A glutamate flanked by histidines in a loop stands out at this site, where much of the surrounding surface is lined with lysine and arginine. It belongs to the target, a bacterial methyltransferase type 11 domain-containing protein.

Target sequence: MKDFIDIKLSEKNLDRYYIRSSIFKAFKELLPNFNGKLLDIGCGKMPYRNYILENSKVLNYVGLDIEDALEYDTEVKPDFTWNGVTMPFETASFDCAFGTEVLEHCPEPEVVLKEVYRVLKPNGIFFFTVPFLWNLHEVPHDEYRYTPFSLERHLKNSGFTDITIKATGGWHASMAQMLGLWVKRSSMSSRKRAILSRVLMPVIKRLINLDKPETVQFKEGQMITGLYGIVRK

Starting binder, a two-helix minibinder: SREAEFMREILELAIEDAEDLDEEDEDEARRAIRRSRGDPEERAQILAEYQRRRRRRRADVAELEEEYERVRRQ

Predicted structure:
Amino acid sequence: MKDFIDIKLSEKNLDRYYIRSSIFKAFKELLPNFNGKLLDIGCGKMPYRNYILENSKVLNYVGLDIEDALEYDTEVKPDFTWNGVTMPFETASFDCAFGTEVLEHCPEPEVVLKEVYRVLKPNGIFFFTVPFLWNLHEVPHDEYRYTPFSLERHLKNSGFTDITIKATGGWHASMAQMLGLWVKRSSMSSRKRAILSRVLMPVIKRLINLDKPETVQFKEGQMITGLYGIVRK
Amino acid sequence: SREAEFMREILELAIEDAEDLDEEDEDEARRAIRRSRGDPEERAQILAEYQRRRRRRRADVAELEEEYERVRRQ
């Protein structure tokens, strides 16, 4: 969907603006690390495919998603499918991999992470994002909201090194995201939602602008919107 | 009137909200169905919830539209 690249804040997207813009910002920050053959895990409609191929050293883009879906989107299909246990690729086949907003849906995340590790070449990188402040989604297949500590443990147990985990946003962005989710996703009349969207948009915009996600440290009392990171085989 | 103009603006945003939220709900339902790996009961439950949310949202907008028409005709 076109709302993933350079999304603009509006009264219509108060719920999804920050998560999508912060994921794209993290993605752009880490894109220079991508090269060669890239694996997109849980690729969906592959919203980043064209951007990656046009703006990085990636030469080959491979989309992977769950195999046995009764309905694929008729317009976009993954290049490969899998059963969530064994990827249809040889060991050490990819230079890099990424998975945005995938691990929270995995009941056994280390099964997936060990397969990512296996298919990556030595010194290959894996970029990921996961939500923290987000409503239940893709019910009933919503398994986890990770802290940086549990996520780091899973990554280490799966063999990765050079683990960098950062927040997509801190306290101000967390308030903005919760307000946007409350306005758009909670139970209220269409009239009230429309009025609140108009009234709260400037507050949400101000909170987003006040946030400095690059300064967030994982200390007692901190709030985060989500996590992103990069790790190495 | 000014009230009617304000209500028209709110109604337009409510219509746009409903369309956007229906699209987001549909995308989420499709992804959840994919993860259900062909389970027909789970698929039916996901679709039923999607349709229930869509119907409720459209009923809310229709009610607001009727209210606007009453105010406009004053």

Every structure and outcome here reflects a computational prediction, not an experiment. All substitutions were in the binder, and each design was built from and compared with the best so far, called the working design.

## Design 1

L13F/R30M/L64D outperformed the starting binder in silico. In helix 1, F13 kept leucine's packing against target E11 and A194 and also reached K12 and S197. In helix 2, L64 had only rested against target R191, whereas D64 added a salt bridge to it and hydrogen bonds to its backbone and to S190. Position 30 stayed peripheral, and binder E67 lost its own bridge to R191. The broader ring and complementary charge plausibly helped, though their shares cannot be separated. This became the working design.

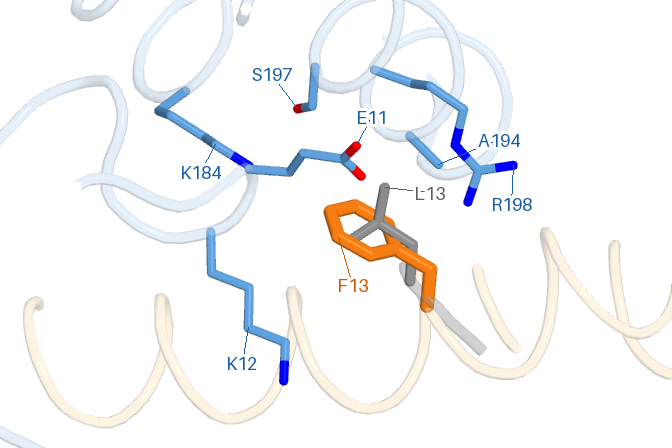
L13F near target E11, K12, A194 and S197, with the old side chain gray, the new one orange and target residues blue. The close-ups each come from a single predicted structure, whose polar contacts are dashed; the discussion ignores those that don't recur across predictions.

## Design 2

E28S/R34A/R37Q underperformed the working design in silico. S28 kept a hydrogen bond to the backbone of target E138 but lost glutamate's packing. A34 touched target D68, giving up arginine's hold on D65 and I66, and Q37, in the binder's loop, let go of target I66 and N83. Thinner contact across this patch may explain the decline.

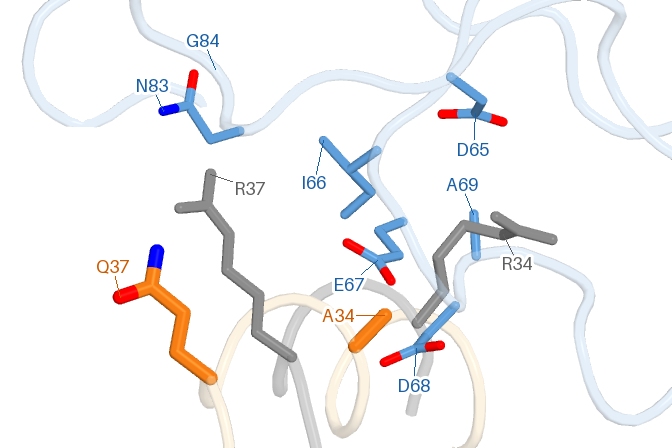
R34A and R37Q beside target D65, I66, D68 and N83.

## Design 3

I10W/R35L/G38M underperformed by a wide margin in silico, and the complex could not be modelled reliably. I10 had packed against target R191, where tryptophan may be too bulky. R35 had lain against target H105 and H141 while pairing with E138, a salt bridge that leucine cannot make. G38 had only grazed the target.

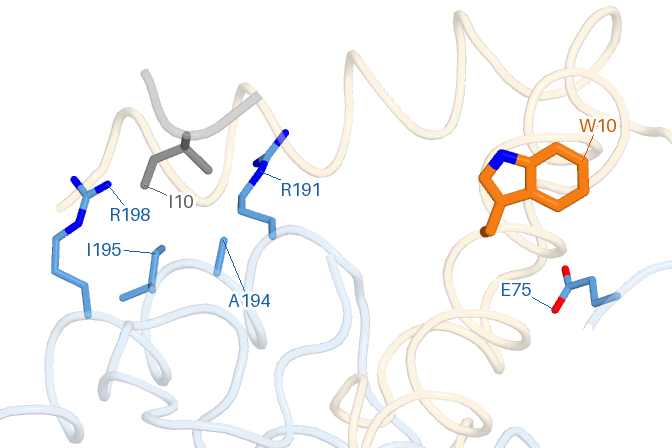
I10W overlaid on the earlier pose, near target R191, A194 and I195.

## Design 4

With E24N/R31M/E67A, the binder underperformed in silico. Neutral N24 lost glutamate's salt bridges to target R16 and R20. M31 still packed against target E138 but could not pair with its charge, while binder position 67 had been marginal already. Lost charge pairing is the likeliest explanation.

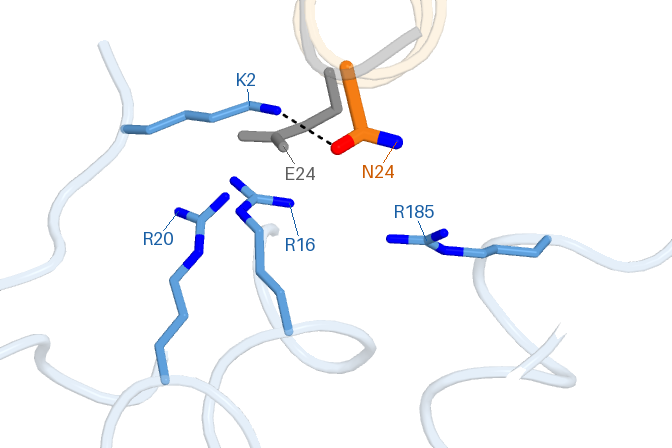
E24N near target R16, R20 and R185.

## Design 5

F13Q/E23A/I46P underperformed heavily in silico. Q13 hydrogen-bonded to target E11 and R198, but retained only A194 from the ring's packing partners. I46 had rested on target P140, which proline merely brushed, and proline may also have distorted helix 2. Position 23 had no stable contact in either form.

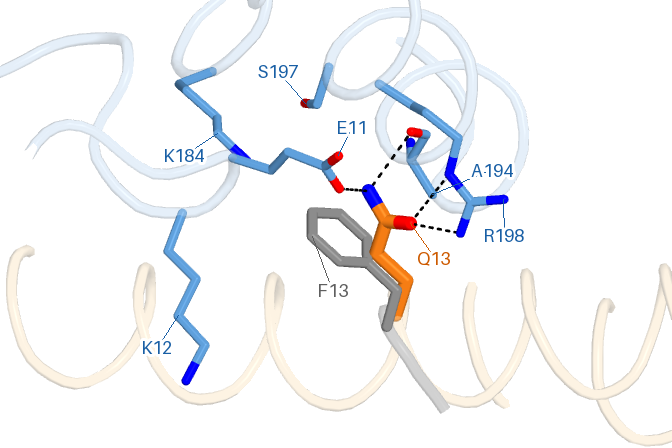
F13Q among target E11, K12, A194, S197 and R198.

## Design 6

The in silico result for E9F/E16A/E67D was severe underperformance, with no dependable pose. Alanine removed the carboxylate that had paired binder E16 with target K12. Binder E9 and E67 had only skimmed target R198 and R191, so the former contacts hardly account for so large a drop.

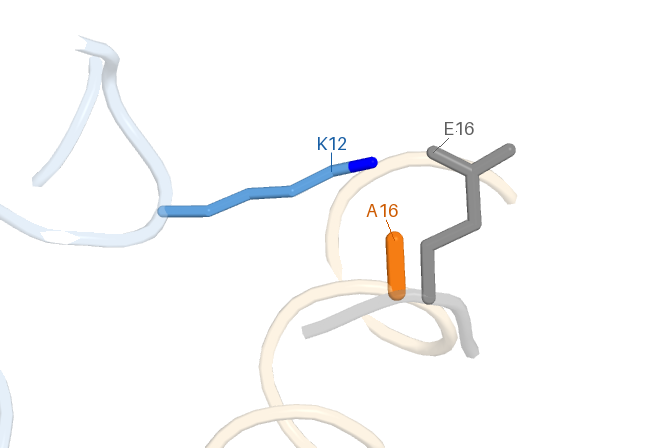
E16A placed on the earlier pose beside target K12.

## Design 7

E23D/R31Y/A32E greatly underperformed in silico, and its placement was uncertain. Binder R31 and A32 had both touched target E138, the arginine through a salt bridge. Removing that positive charge while adding a negative one next door probably made the patch repulsive. E23 had made no lasting contact.

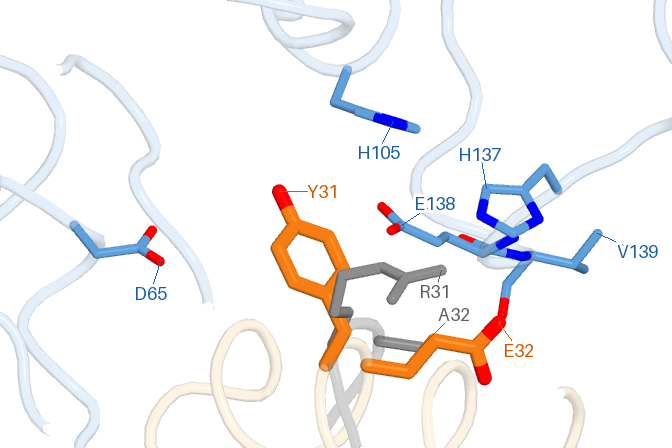
A32E and R31Y near target H137, E138 and V139.

## Design 8

I10K/A14N/R34I also underperformed sharply in silico, leaving no trustworthy model of the complex. Lysine put a positive charge where I10 had packed against target R191, and asparagine enlarged a residue close to target S190. Isoleucine's side chain could not hydrogen-bond to the backbone of target I66, which R34 had engaged. Any of these could have contributed.

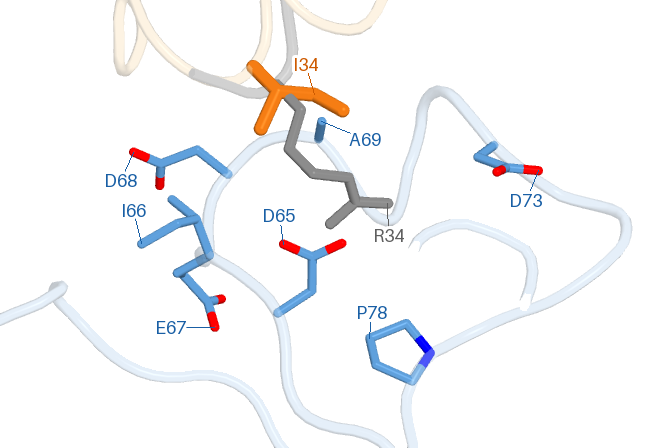
R34I near target D65, I66 and D68.

## Design 9

In silico, E24L/R34A/R55A underperformed the working design. L24 preserved packing against target R16 but lost the bridges to R16 and R20, suggesting that shape alone was not enough there. A34 again traded target D65 and I66 for D68. Position 55 remained outside the interface.

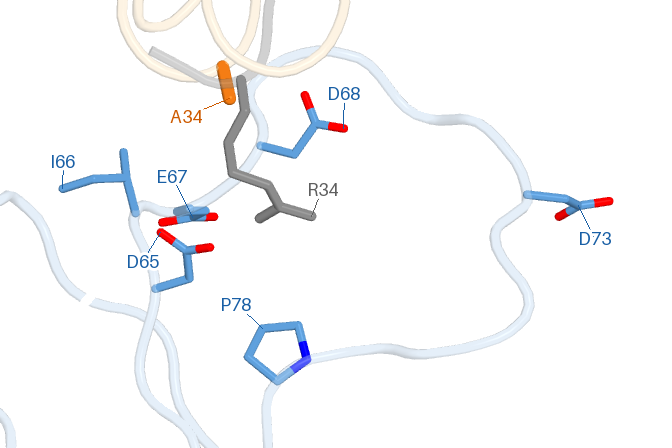
R34A beside target D65, I66 and D68.

## Design 10

A32E/R43Y/E67H underperformed substantially in silico and gave no reliable pose. Tyrosine replaced a helix 2 arginine that had leaned on target L70, and histidine replaced a marginal contact with target R191. As in design 7, glutamate took the place of a small residue touching target E138, so repulsion or crowding was a suspect, though A32E was never tested alone.

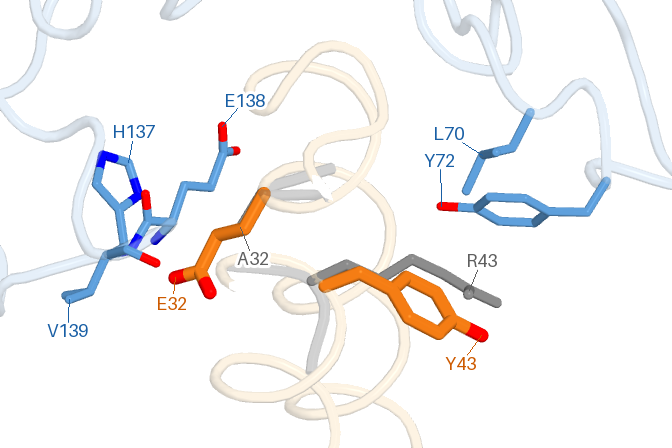
A32E and R43Y superposed on the earlier pose, near target E138 and L70.

## Design 11

E23D/R34Q/R43H produced a large underperformance in silico. Q34 kept the hydrogen bond to the backbone of target I66 but lost arginine's packing on D65 and I66. H43 still met target L70, D23 grazed target K2, and binder E42 slipped off target P140. These modest shifts do not explain the size of the decline.

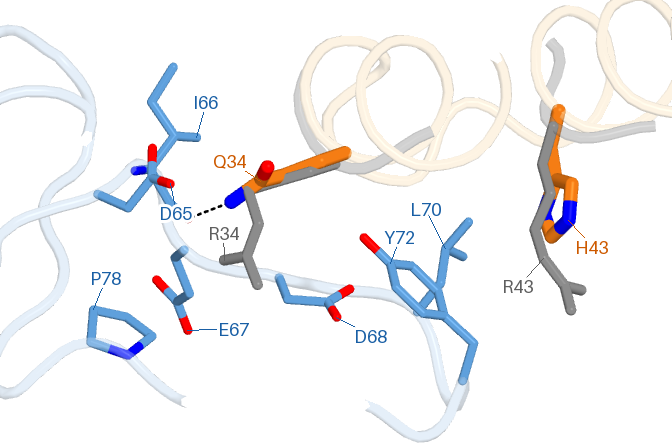
R34Q and R43H near target D65, I66 and L70.

## Design 12

R35H/E42D/R43F strongly underperformed in silico, with the binder's position unresolved. Histidine is shorter than arginine and usually neutral, making it a poor stand-in for the bridge from R35 to target E138. Aspartate may have lacked the reach that let E42 hydrogen-bond to target H141, and phenylalanine altered the residue facing target L70.

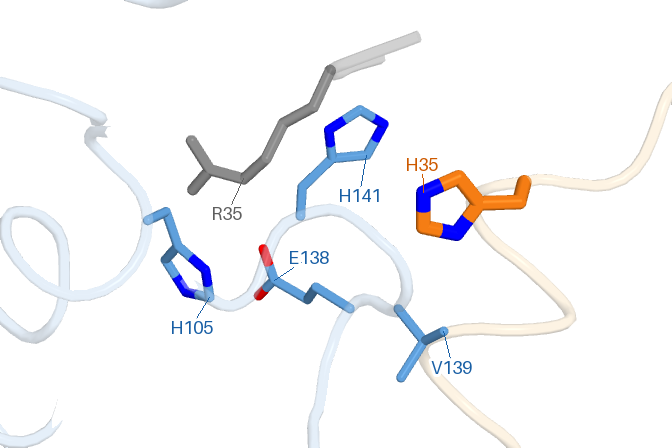
R35H laid onto the earlier pose among target H105, E138 and H141.

## Design 13

The combination R31L/R35S/E42T underperformed in silico. L31 still packed against target E138 and S35 hydrogen-bonded to it, but neither replaced arginine's salt bridge, and position 35 lost target H105. T42 kept target P140 while losing H141. Neutral contacts seemed an incomplete replacement for charge pairing around E138.

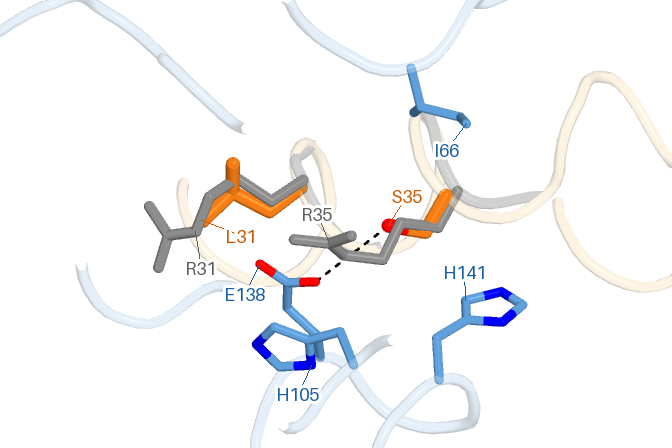
R35S and R31L around target H105, E138 and H141.

## Design 14

E9R/F13L/E16D underperformed by a long way in silico. Returning to leucine left position 13 with only faint contact to target E11 and A194, consistent with the ring being useful. The shorter D16 touched target K12 without a salt bridge. R9 made no stable contact, perhaps repelled by target R198, which glutamate had approached.

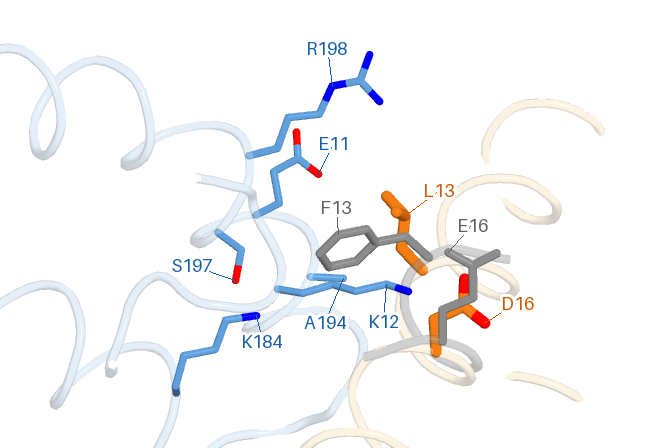
F13L and E16D near target E11, K12, A194 and S197.

## Design 15

For E9L/D17N/D20E, in silico underperformance was pronounced, and no convincing pose emerged. Asparagine kept the size of D17 but removed the charge that had paired with target K184. Leucine removed another acid near target R198, while D20E lengthened one near target K12 and R16. Less negative charge along this basic surface may have been costly.

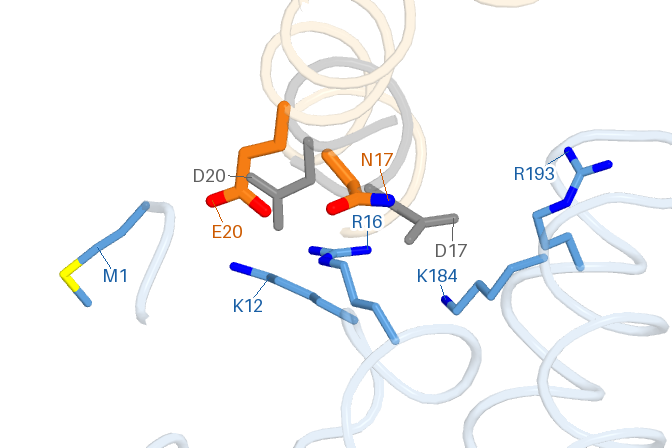
D17N and D20E overlaid on the earlier pose, near target K12, R16 and K184.

## Design 16

E16P/R37Y/D64A drastically underperformed in silico and could not be placed with confidence. Proline removed the bridge to target K12 and risked kinking helix 1. Alanine could not reproduce the polar bonds from D64 to target S190 and R191, and tyrosine put a rigid ring where R37 had fitted against target I66 and N83.

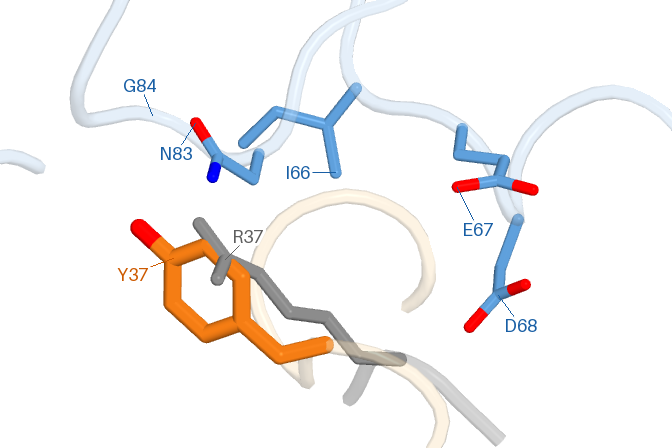
R37Y near target I66 and N83.

## Design 17

R35Q/E42V/D64E underperformed in silico. Q35 retained target H141 but lost H105 and the E138 bridge. V42 packed on target P140 and could not hydrogen-bond to H141. E64 kept the bridge to target R191 without aspartate's hydrogen bonds, hinting that length mattered as well as charge.

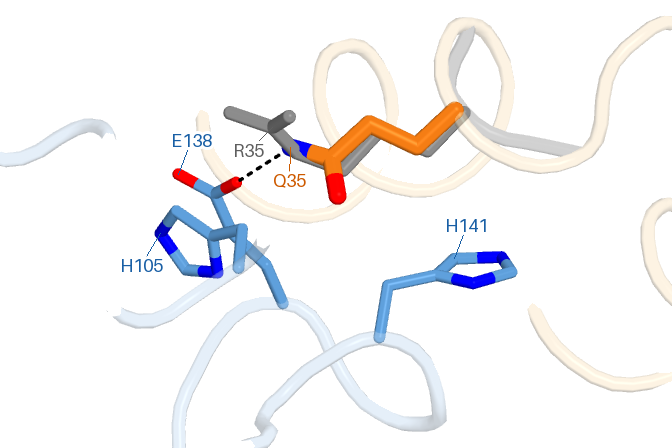
R35Q among target H105, E138 and H141.

## Design 18

R37Q/E42Q/Y50F outperformed the working design in silico. Q37 preserved arginine's packing on target I66 and N83 and the hydrogen bond to the N83 backbone, so its detachment in design 2 probably depended on the accompanying substitutions. Q42 left target P140 but kept the hydrogen bond to H141, while shedding a negative charge near the loop bearing E138. Position 50 stayed clear of the target.

Elsewhere, binder S36 gained a hydrogen bond to target H141 and binder L11 reached target R191, although D64 lost its bond to the R191 backbone. These contacts single out no cause. All three substitutions were carried forward.

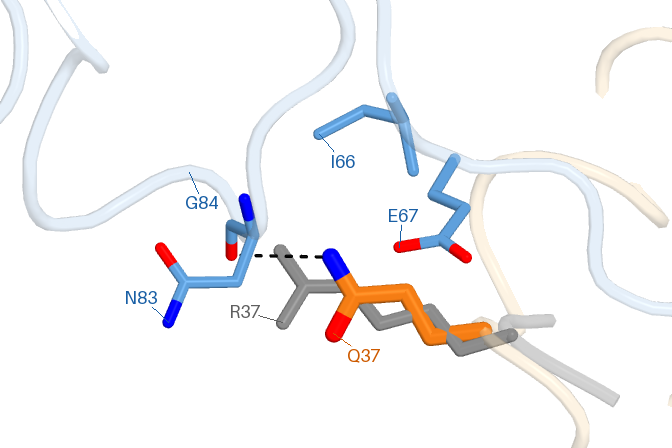
R37Q beside target I66 and N83.

## What the predictions favor

The best binder overall was design 18, carrying L13F/R30M/R37Q/E42Q/Y50F/L64D. It far outperformed the starting binder in silico, with a confidently predicted interface.

Final sequence: SREAEFMREILEFAIEDAEDLDEEDEDEAMRAIRRSQGDPEQRAQILAEFQRRRRRRRADVAEDEEEYERVRRQ

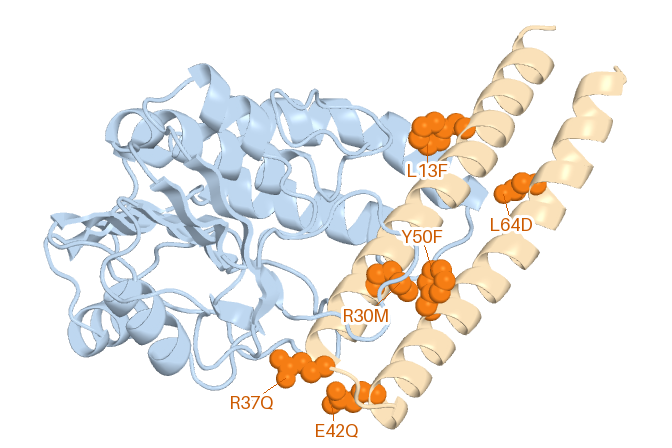
The final complex, with the target pale blue, the binder pale orange and side chains that differ from the start as orange spheres.

Because substitutions came in groups, the preferences at individual positions are inferences. Along the target's basic surface, the predictions favored acidic binder residues: E16 facing K12, D17 facing K184, E24 facing R16 and R20, and the short D64 facing R191. Beside these, they favored hydrophobic packing, with binder I10 against target A194 and I195 and an aromatic ring at 13 spanning target E11, K12, A194 and S197.

Around target E138, the charge preference reversed, favoring arginines at binder positions 31 and 35 with a small, neutral residue at 32. Binder R34 suited the acidic stretch around target I66. Glutamines at binder 37 and 42 supplied enough reach to hydrogen-bond to the backbone of target N83 and to H141, while binder I46 covered target P140.

The predictions argued against neutralizing or shortening the side chains in the main salt bridges, adding an acid beside target E138, placing bulk or positive charge at binder position 10, and putting proline into either helix.